The binder covers a mostly helical surface of the Tox-REase-5 domain-containing protein from Mycobacterium paragordonae, where hydrophobic side chains lie among acidic and small polar ones beside a loop.

The target sequence is: MPYQGQISGMERPPSGYLPEYVEINPQTGLPVDYDGHVLRGPREVFLEAKDGFRGLAFAPDNSYWLSRAEGAVGQATRQLDALPEGAVLEWHVSDPYGAAALRELFDSNGLYDVTVIYTPKL

The starting binder, a 118-residue nanobody, is: EVQLVESGGGLVQPGGSLRLSCTASGMTFDNYFMGWYRQAPGNQRELAATIGSGGVKIYADSVKGRFTISRDKNTVYLQMNSLKPEDTAVYYCHLRVYLGKGSYEDYWGQGTQVTVSS

Here is the predicted structure of the unmutated complex.
Amino acid sequence: MPYQGQISGMERPPSGYLPEYVEINPQTGLPVDYDGHVLRGPREVFLEAKDGFRGLAFAPDNSYWLSRAEGAVGQATRQLDALPEGAVLEWHVSDPYGAAALRELFDSNGLYDVTVIYTPKL
Amino acid sequence: EVQLVESGGGLVQPGGSLRLSCTASGMTFDNYFMGWYRQAPGNQRELAATIGSGGVKIYADSVKGRFTISRDKNTVYLQMNSLKPEDTAVYYCHLRVYLGKGSYEDYWGQGTQVTVSS
Repeated sequence: MPYQGQISGMERPPSGYLPEYVEINPQTGLPVDYDGHVLRGPREVFLEAKDGFRGLAFAPDNSYWLSRAEGAVGQATRQLDALPEGAVLEWHVSDPYGAAALRELFDSNGLYDVTVIYTPKL
Repeated sequence: EVQLVESGGGLVQPGGSLRLSCTASGMTFDNYFMGWYRQAPGNQRELAATIGSGGVKIYADSVKGRFTISRDKNTVYLQMNSLKPEDTAVYYCHLRVYLGKGSYEDYWGQGTQVTVSS
């Protein structure tokens, strides 16, 4: 079962495209996508699923992981900017070293409002 | 031709501070990482800190909380605080320019010695 579907609670159809949860950035007017959206009581929780990211912990100067780091910070920044008032953003990461590395990456870049959670694959 | 000009190395006591700078000339870059690698005698060159053209900062675990990388146009700065003897190394300015489709070019400065001696 694809990890994105595990986190969002949706299964990916054979076409390969999942429905997106889209918010509009109020300053730019541009859409921002999230992998999932749930309610925990009255609180909106927007979910992002990341399968892996172990290499960010162990090969951070590898060309691929530098690019993934830049993409992750950019994505999380856009997601926070568009997040509705009172909502929370959770990044669920399937690898515990990847989760730790993303937490430190976000801290080093001022993204304190992203909750990064290690969520094992089922 | 791309040139990287480094400065700021030297000798300091443990707990001291140094600030490295590196200026890139010869090209305008849209997509890159620029920063420092360091090499102690007998060791492989390792990343210390780098900053992307979009502002993303990446640090080695051994320097987090003590080193701060920043950029002003074509110049990057590495503020090195709470220096330890283990930080003793030649620090090389590094520029990686991405050319698309996974290709990139690396450029290296000549290196500047940082020595932390008790």

Numbering runs sequentially along each chain, with no antibody scheme, and CDR1 to CDR3 are the nanobody's variable loops. All structures and binding effects here are inferred by computation, not observed in experiments. Each mutant carries substitutions in the binder and is made from, and compared with, the incumbent, the best design so far.

Ile58 in CDR2 rests against the target's Leu66 and Ala69. Hypothetically, would I58T make binding worse or better? Far worse, by prediction. The mutant has no reliable placement on the target, perhaps because smaller, polar threonine suits this hydrophobic spot poorly.

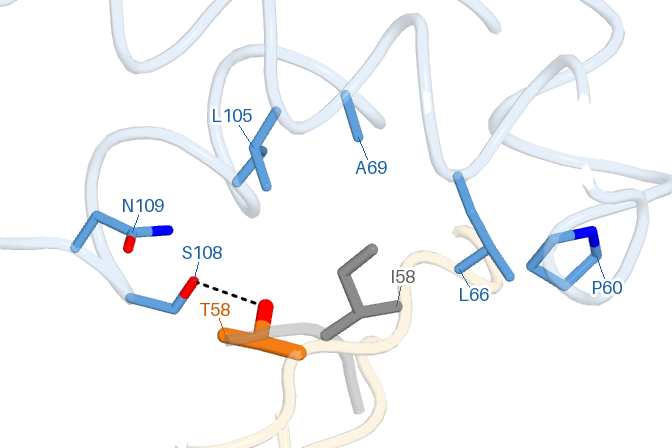
I58T is shown with the old side chain in gray, the new one in orange and target residues, including Leu66 and Ala69, in blue. Throughout, dashed lines are the polar contacts of just the one model drawn; the text goes by what most predictions agree on, which may be fewer bonds.

Is it true that I58L, at the same contact with the target's Leu66 and Ala69, binds about as well as the incumbent? No, predicted binding is far worse, and the pose is uncertain. Leucine matches isoleucine in size and greasiness, so side-chain shape probably matters here too.

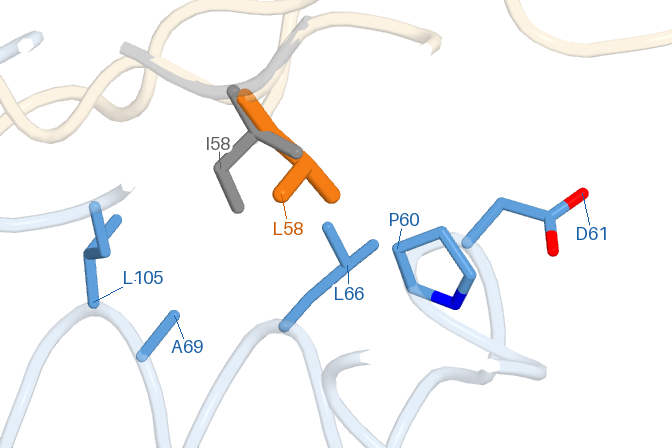
I58L is laid onto the incumbent's pose near the target's Pro60, Leu66 and Ala69.

The binder's Phe33 meets the target's Leu66 and Glu70, its Val56 meets Glu70 and Val73, its Tyr59 meets Ser108, and its Tyr98 grazes Ser63 and Leu66. Does F33L/V56F/Y59N/Y98K damage binding? It does; modelled binding suffers badly. No dependable pose emerges, and with all three loops altered, no single substitution can be blamed.

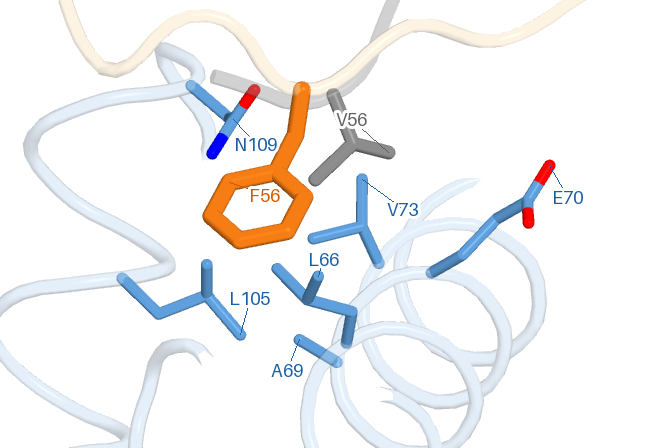
V56F is shown with the target's Ala69, Glu70 and Val73.

F33S/S53N/G55L/V56A shrinks the binder's Phe33 and Val56, which cover the target's Leu66, Glu70 and Val73, and enlarges CDR2's Ser53 and Gly55, which skim the target's Glu70 and Asn109 respectively. Is it affinity-enhancing, affinity-reducing or neutral? Strongly reducing, as computed, with no clear bound arrangement. Lost hydrophobic cover is one possible cause, and crowding is another.

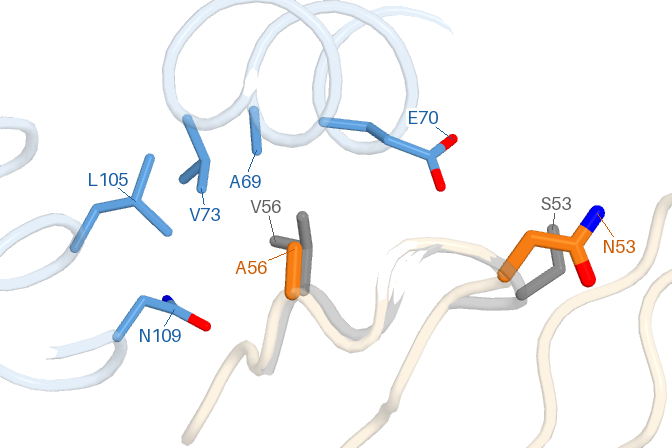
V56A and S53N are laid onto the incumbent's pose near the target's Glu70 and Val73.

Tyr98 in CDR3 only brushes the target's Ser63 and Leu66. Is the effect of Y98S on affinity positive, negative or null? Positive in the prediction, and this mutant becomes the incumbent. Ser98 makes no lasting contact with the target, so the contacts do not explain the gain.

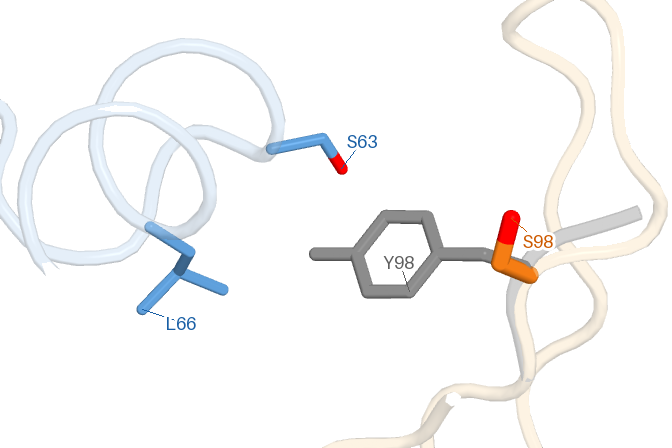
Y98S is shown beside the target's Ser63 and Leu66.

The binder's Phe33 lies on the target's Leu66 and Glu70, its Gly52 just reaches Glu70, and its Tyr59 and Tyr104 lean on Ser108 and Ser63 respectively. Would F33V/G52A/Y59L/Y104H make binding worse or better? Far worse is the prediction, with no settled pose. Replacing large aromatic rings may cost too much packing, though the substitutions cannot be judged separately.

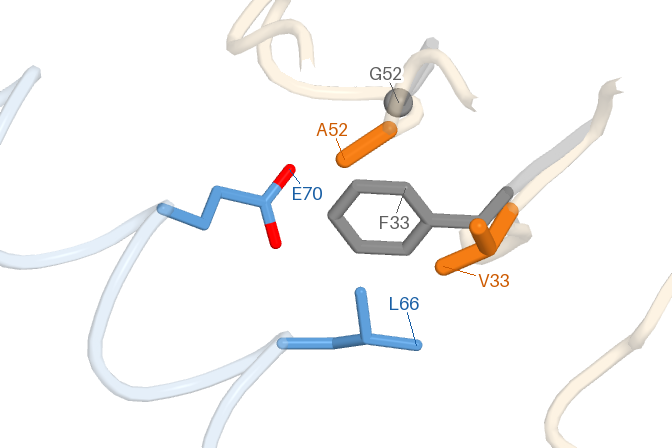
F33V and G52A are laid onto the incumbent's pose by the target's Leu66 and Glu70.

T50R/G55E/Y59K/Y104R replaces the binder's Thr50 and Gly55, in glancing contact with the target's Leu66 and Asn109, and the tyrosines against the target's Ser108 and Ser63. Is it true that mutant and incumbent bind about equally? No, the mutant is expected to bind far worse. It cannot be placed with confidence, possibly because so many new charges are costly to bury.

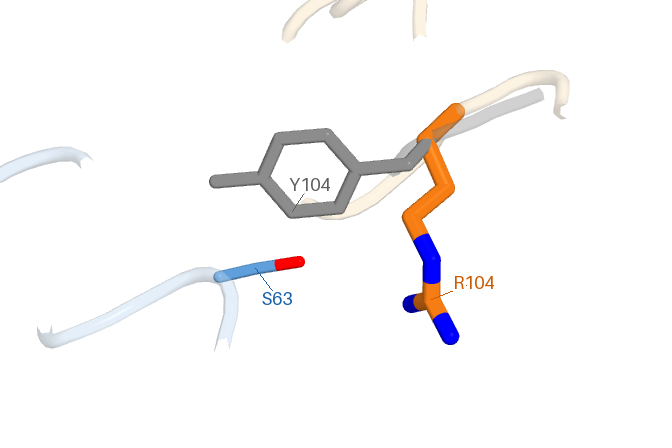
Y104R is laid onto the incumbent's pose next to the target's Ser63.

Arg96 in CDR3 hydrogen-bonds to the target's Ser63 and to the backbone of the target's Asp61. Does R96L damage binding? It does; predicted binding falls steeply. Leu96 settles against a different patch of the target, Arg54, Phe58 and Tyr97, while the binder's framework residues Tyr37 and Leu47 lose their hold on the target's Asp61. This suggests that a long, positive side chain here helps keep the nanobody seated.

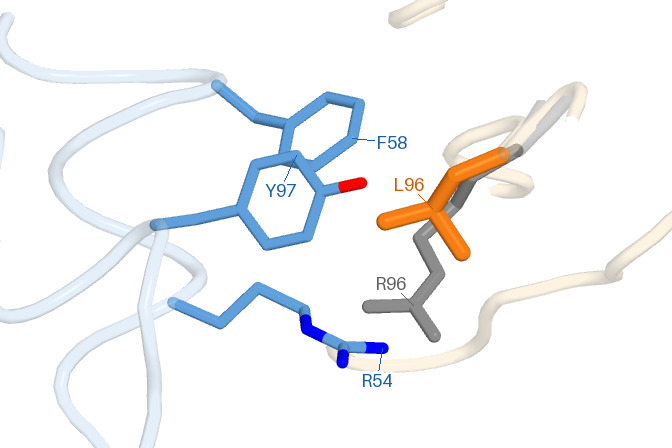
R96L is shown with the old binder laid onto the new pose, near the target's Arg54, Phe58 and Tyr97.

Tyr104 in CDR3 sits against the target's Ser63. Is Y104D affinity-enhancing, affinity-reducing or neutral? Enhancing, as modelled, and it is carried forward. Asp104 forms a hydrogen bond with that serine, whose hydroxyl is plausibly better served by a carboxylate than by an aromatic ring.

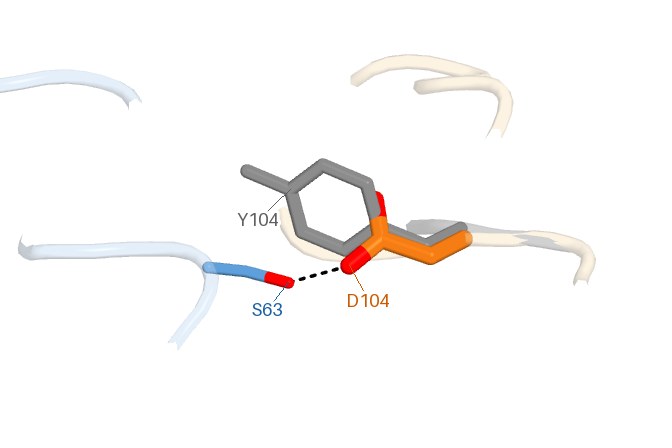
Y104D is shown with the target's Ser63.

The binder's Asn31 and Gly54 hardly reach the target's Glu70, its Phe33 covers Leu66 and Glu70, and its Lys57 makes a backbone hydrogen bond to Asn109. Is the effect of N31D/F33W/G54L/K57R positive, negative or null? Positive for computed affinity, so all four join the incumbent. Trp33 and Arg57 keep their predecessors' contacts, Leu54 presses against the target's Glu70, and Asp31 has no steady partner. Added surface from Trp33 and Leu54 may account for the gain, although the binder's Ile58 loses touch with the target's Leu66 and no substitution is isolated.

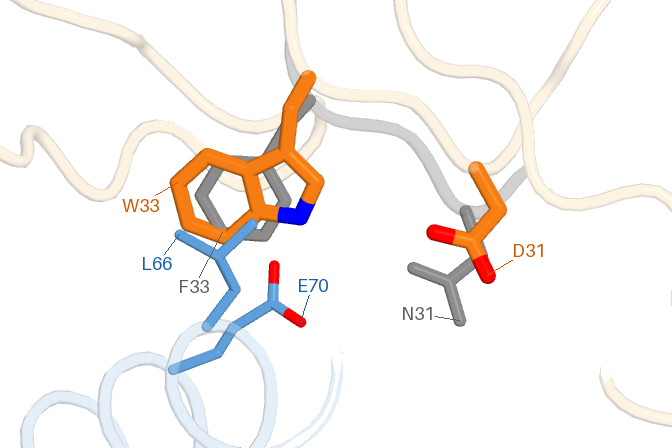
F33W and N31D are shown with the target's Leu66 and Glu70.

Ser98 in CDR3 has no regular contact with the target. Hypothetically, would S98K make binding worse or better? Neither, according to the prediction, and the incumbent stays. Lys98 also finds no partner, which may be why its charge makes little difference.

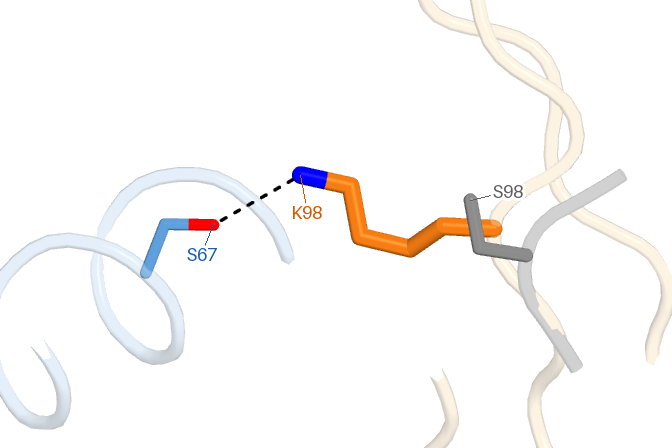
S98K is shown near the target's Ser67.

The binder's Leu54 rests on the target's Glu70 and its Arg57 bonds through the backbone to Asn109, while its Phe29 and Ser103 make no stable contact. Is it true that F29Y/L54E/R57L/S103R binds about as well as the incumbent? No, modelled binding is far worse. Leu57 keeps the backbone bond and adds packing on the target's Asn109, and Tyr29 and Arg103 remain unengaged. Glu54 still touches the target's Glu70 but brings like charges together, making repulsion the likeliest cause.

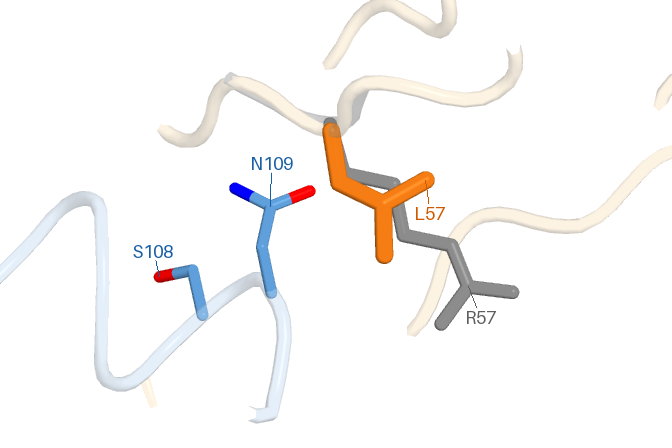
R57L is shown with the target's Ser108 and Asn109.

Gly55 in CDR2 lightly touches the target's Asn109. Does G55S damage binding? It doesn't; predicted binding is stable, and the incumbent is retained. Ser55 makes the same marginal contact, suggesting that there is room for a small side chain but little to gain from it.

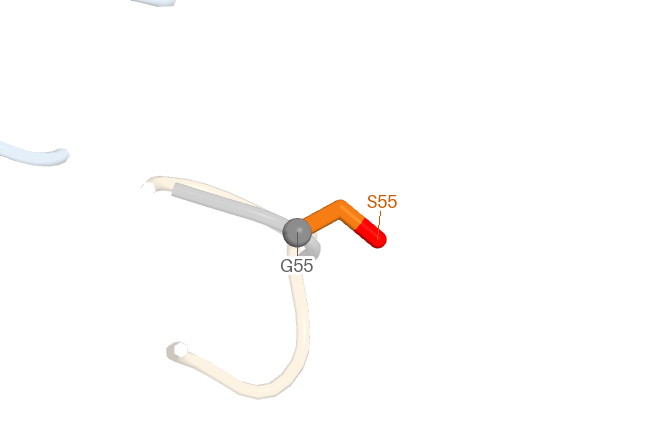
G55S is shown with no target residue close enough to be drawn.

In CDR2, Leu54 and Val56 cover the target's Glu70, with Val56 also on Val73. The binder's Arg57 and Arg96 hydrogen-bond to the target's Asn109 and Asp61 respectively. Is L54T/V56I/R57M/R96E affinity-enhancing, affinity-reducing or neutral? Sharply reducing, by computation, and no trustworthy pose results. Reversing the charge near the target's acidic Asp61 is a reasonable suspect, but the other substitutions may contribute.

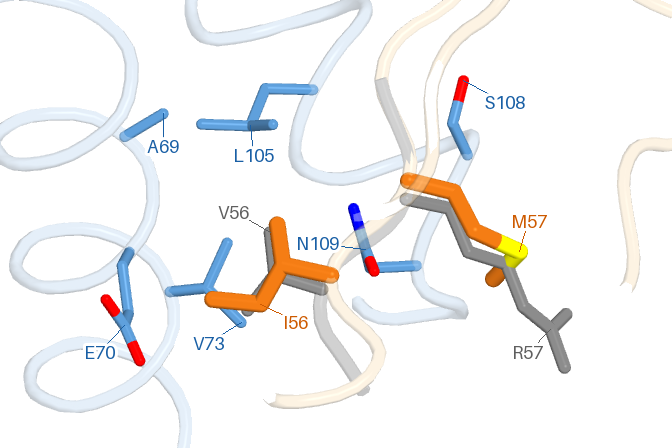
V56I and R57M are shown with the target's Glu70, Val73 and Asn109.

The binder's Trp33 lies over the target's Leu66 and Glu70, its Leu54 meets Glu70, its Asp104 bonds to Ser63, and its Ser98 is unengaged. Is the effect of W33F/L54E/S98Y/D104Y positive, negative or null? Heavily negative for predicted affinity, leaving the pose unresolved. Three substitutions restore starting residues that improved mutants had replaced, and the fourth puts an acid where the target's Glu70 could repel it, so several penalties may combine.

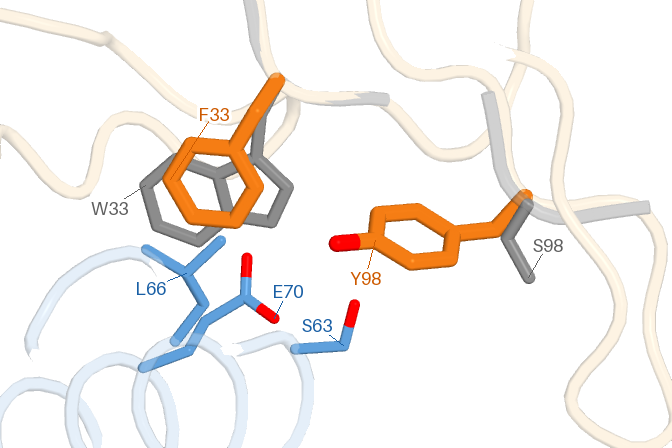
W33F and S98Y are laid onto the incumbent's pose near the target's Ser63, Leu66 and Glu70.

Gly100 in CDR3 makes no persistent contact with the target. Would G100A make binding worse or better? Neither, as modelled, so glycine stays. Ala100 is likewise out of contact, and the loop appears to tolerate the extra methyl group.

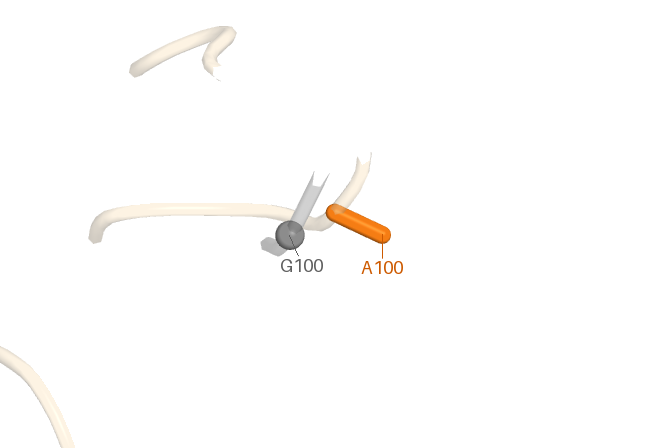
G100A is shown with no target residue near enough to appear.

The binder's Arg57, Arg96 and Asp104 hydrogen-bond to the target's Asn109, Asp61 and Ser63 respectively, while its Ser103 has no steady partner. Is it true that R57M/R96K/S103R/D104E and the incumbent bind about equally? No, the mutant is predicted to bind better and becomes the incumbent. Met57 keeps the backbone bond and also lies against the target's Asn109. Lys96 retains the positive charge but trades its hydrogen bond for packing on the target's Leu66. The binder's Glu104 maintains the bond to Ser63, and its Arg103 stays free. The extra packing may help, though credit belongs to the set.

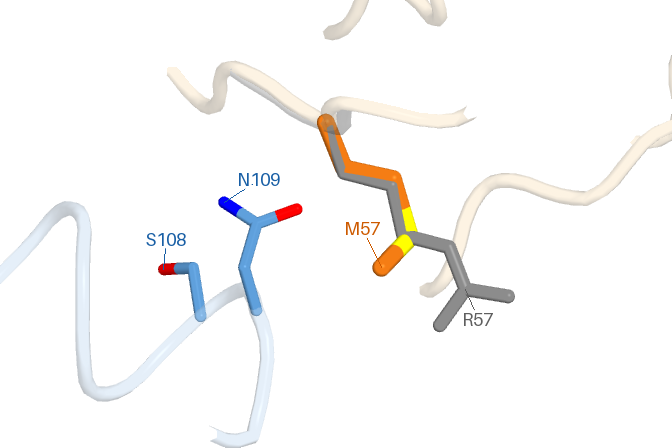
R57M is shown beside the target's Ser108 and Asn109.

This mutant is the best design overall, with a confidently modelled interface and far better predicted binding than the start. It carries N31D/F33W/G54L/K57M/R96K/Y98S/S103R/Y104E, and its sequence is: EVQLVESGGGLVQPGGSLRLSCTASGMTFDDYWMGWYRQAPGNQRELAATIGSLGVMIYADSVKGRFTISRDKNTVYLQMNSLKPEDTAVYYCHLKVSLGKGREEDYWGQGTQVTVSS

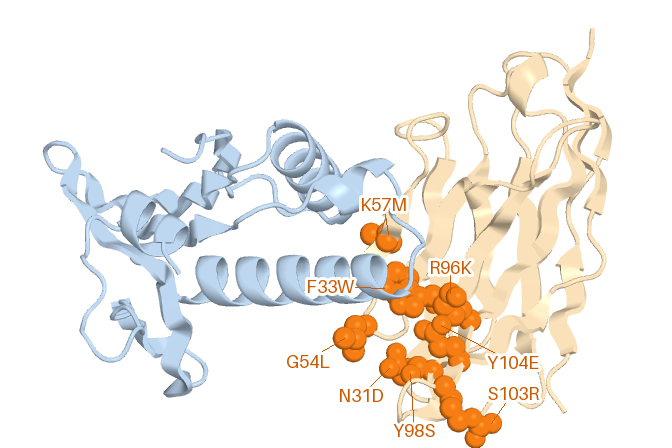
The final complex is shown with the target in pale blue, the binder in pale orange and side chains that differ from the start as orange spheres.

What, then, does this target want from a binder? The predictions favor hydrophobic cover over the target's Leu66, Glu70 and Val73, supplied by a large aromatic residue at binder position 33, leucine at 54 and valine at 56. Alongside, the binder's Met57 and Tyr59 hold the target's Asn109 and Ser108. In CDR3, they favor a long, positive side chain at 96, an acid at 104 to bond with the target's Ser63, and serine or lysine over tyrosine at 98. The framework takes part too, with Tyr37 and Leu47 on the target's Asp61 and Lys64 on the target's Glu104.

The predictions argue against leucine at binder position 96 and against threonine or leucine in place of Ile58, even though that isoleucine is not among the final design's main contacts. Less certainly, because these came only in combinations, they disfavor acids at binder positions 54 and 96, smaller side chains at 33, and the loss of Tyr59.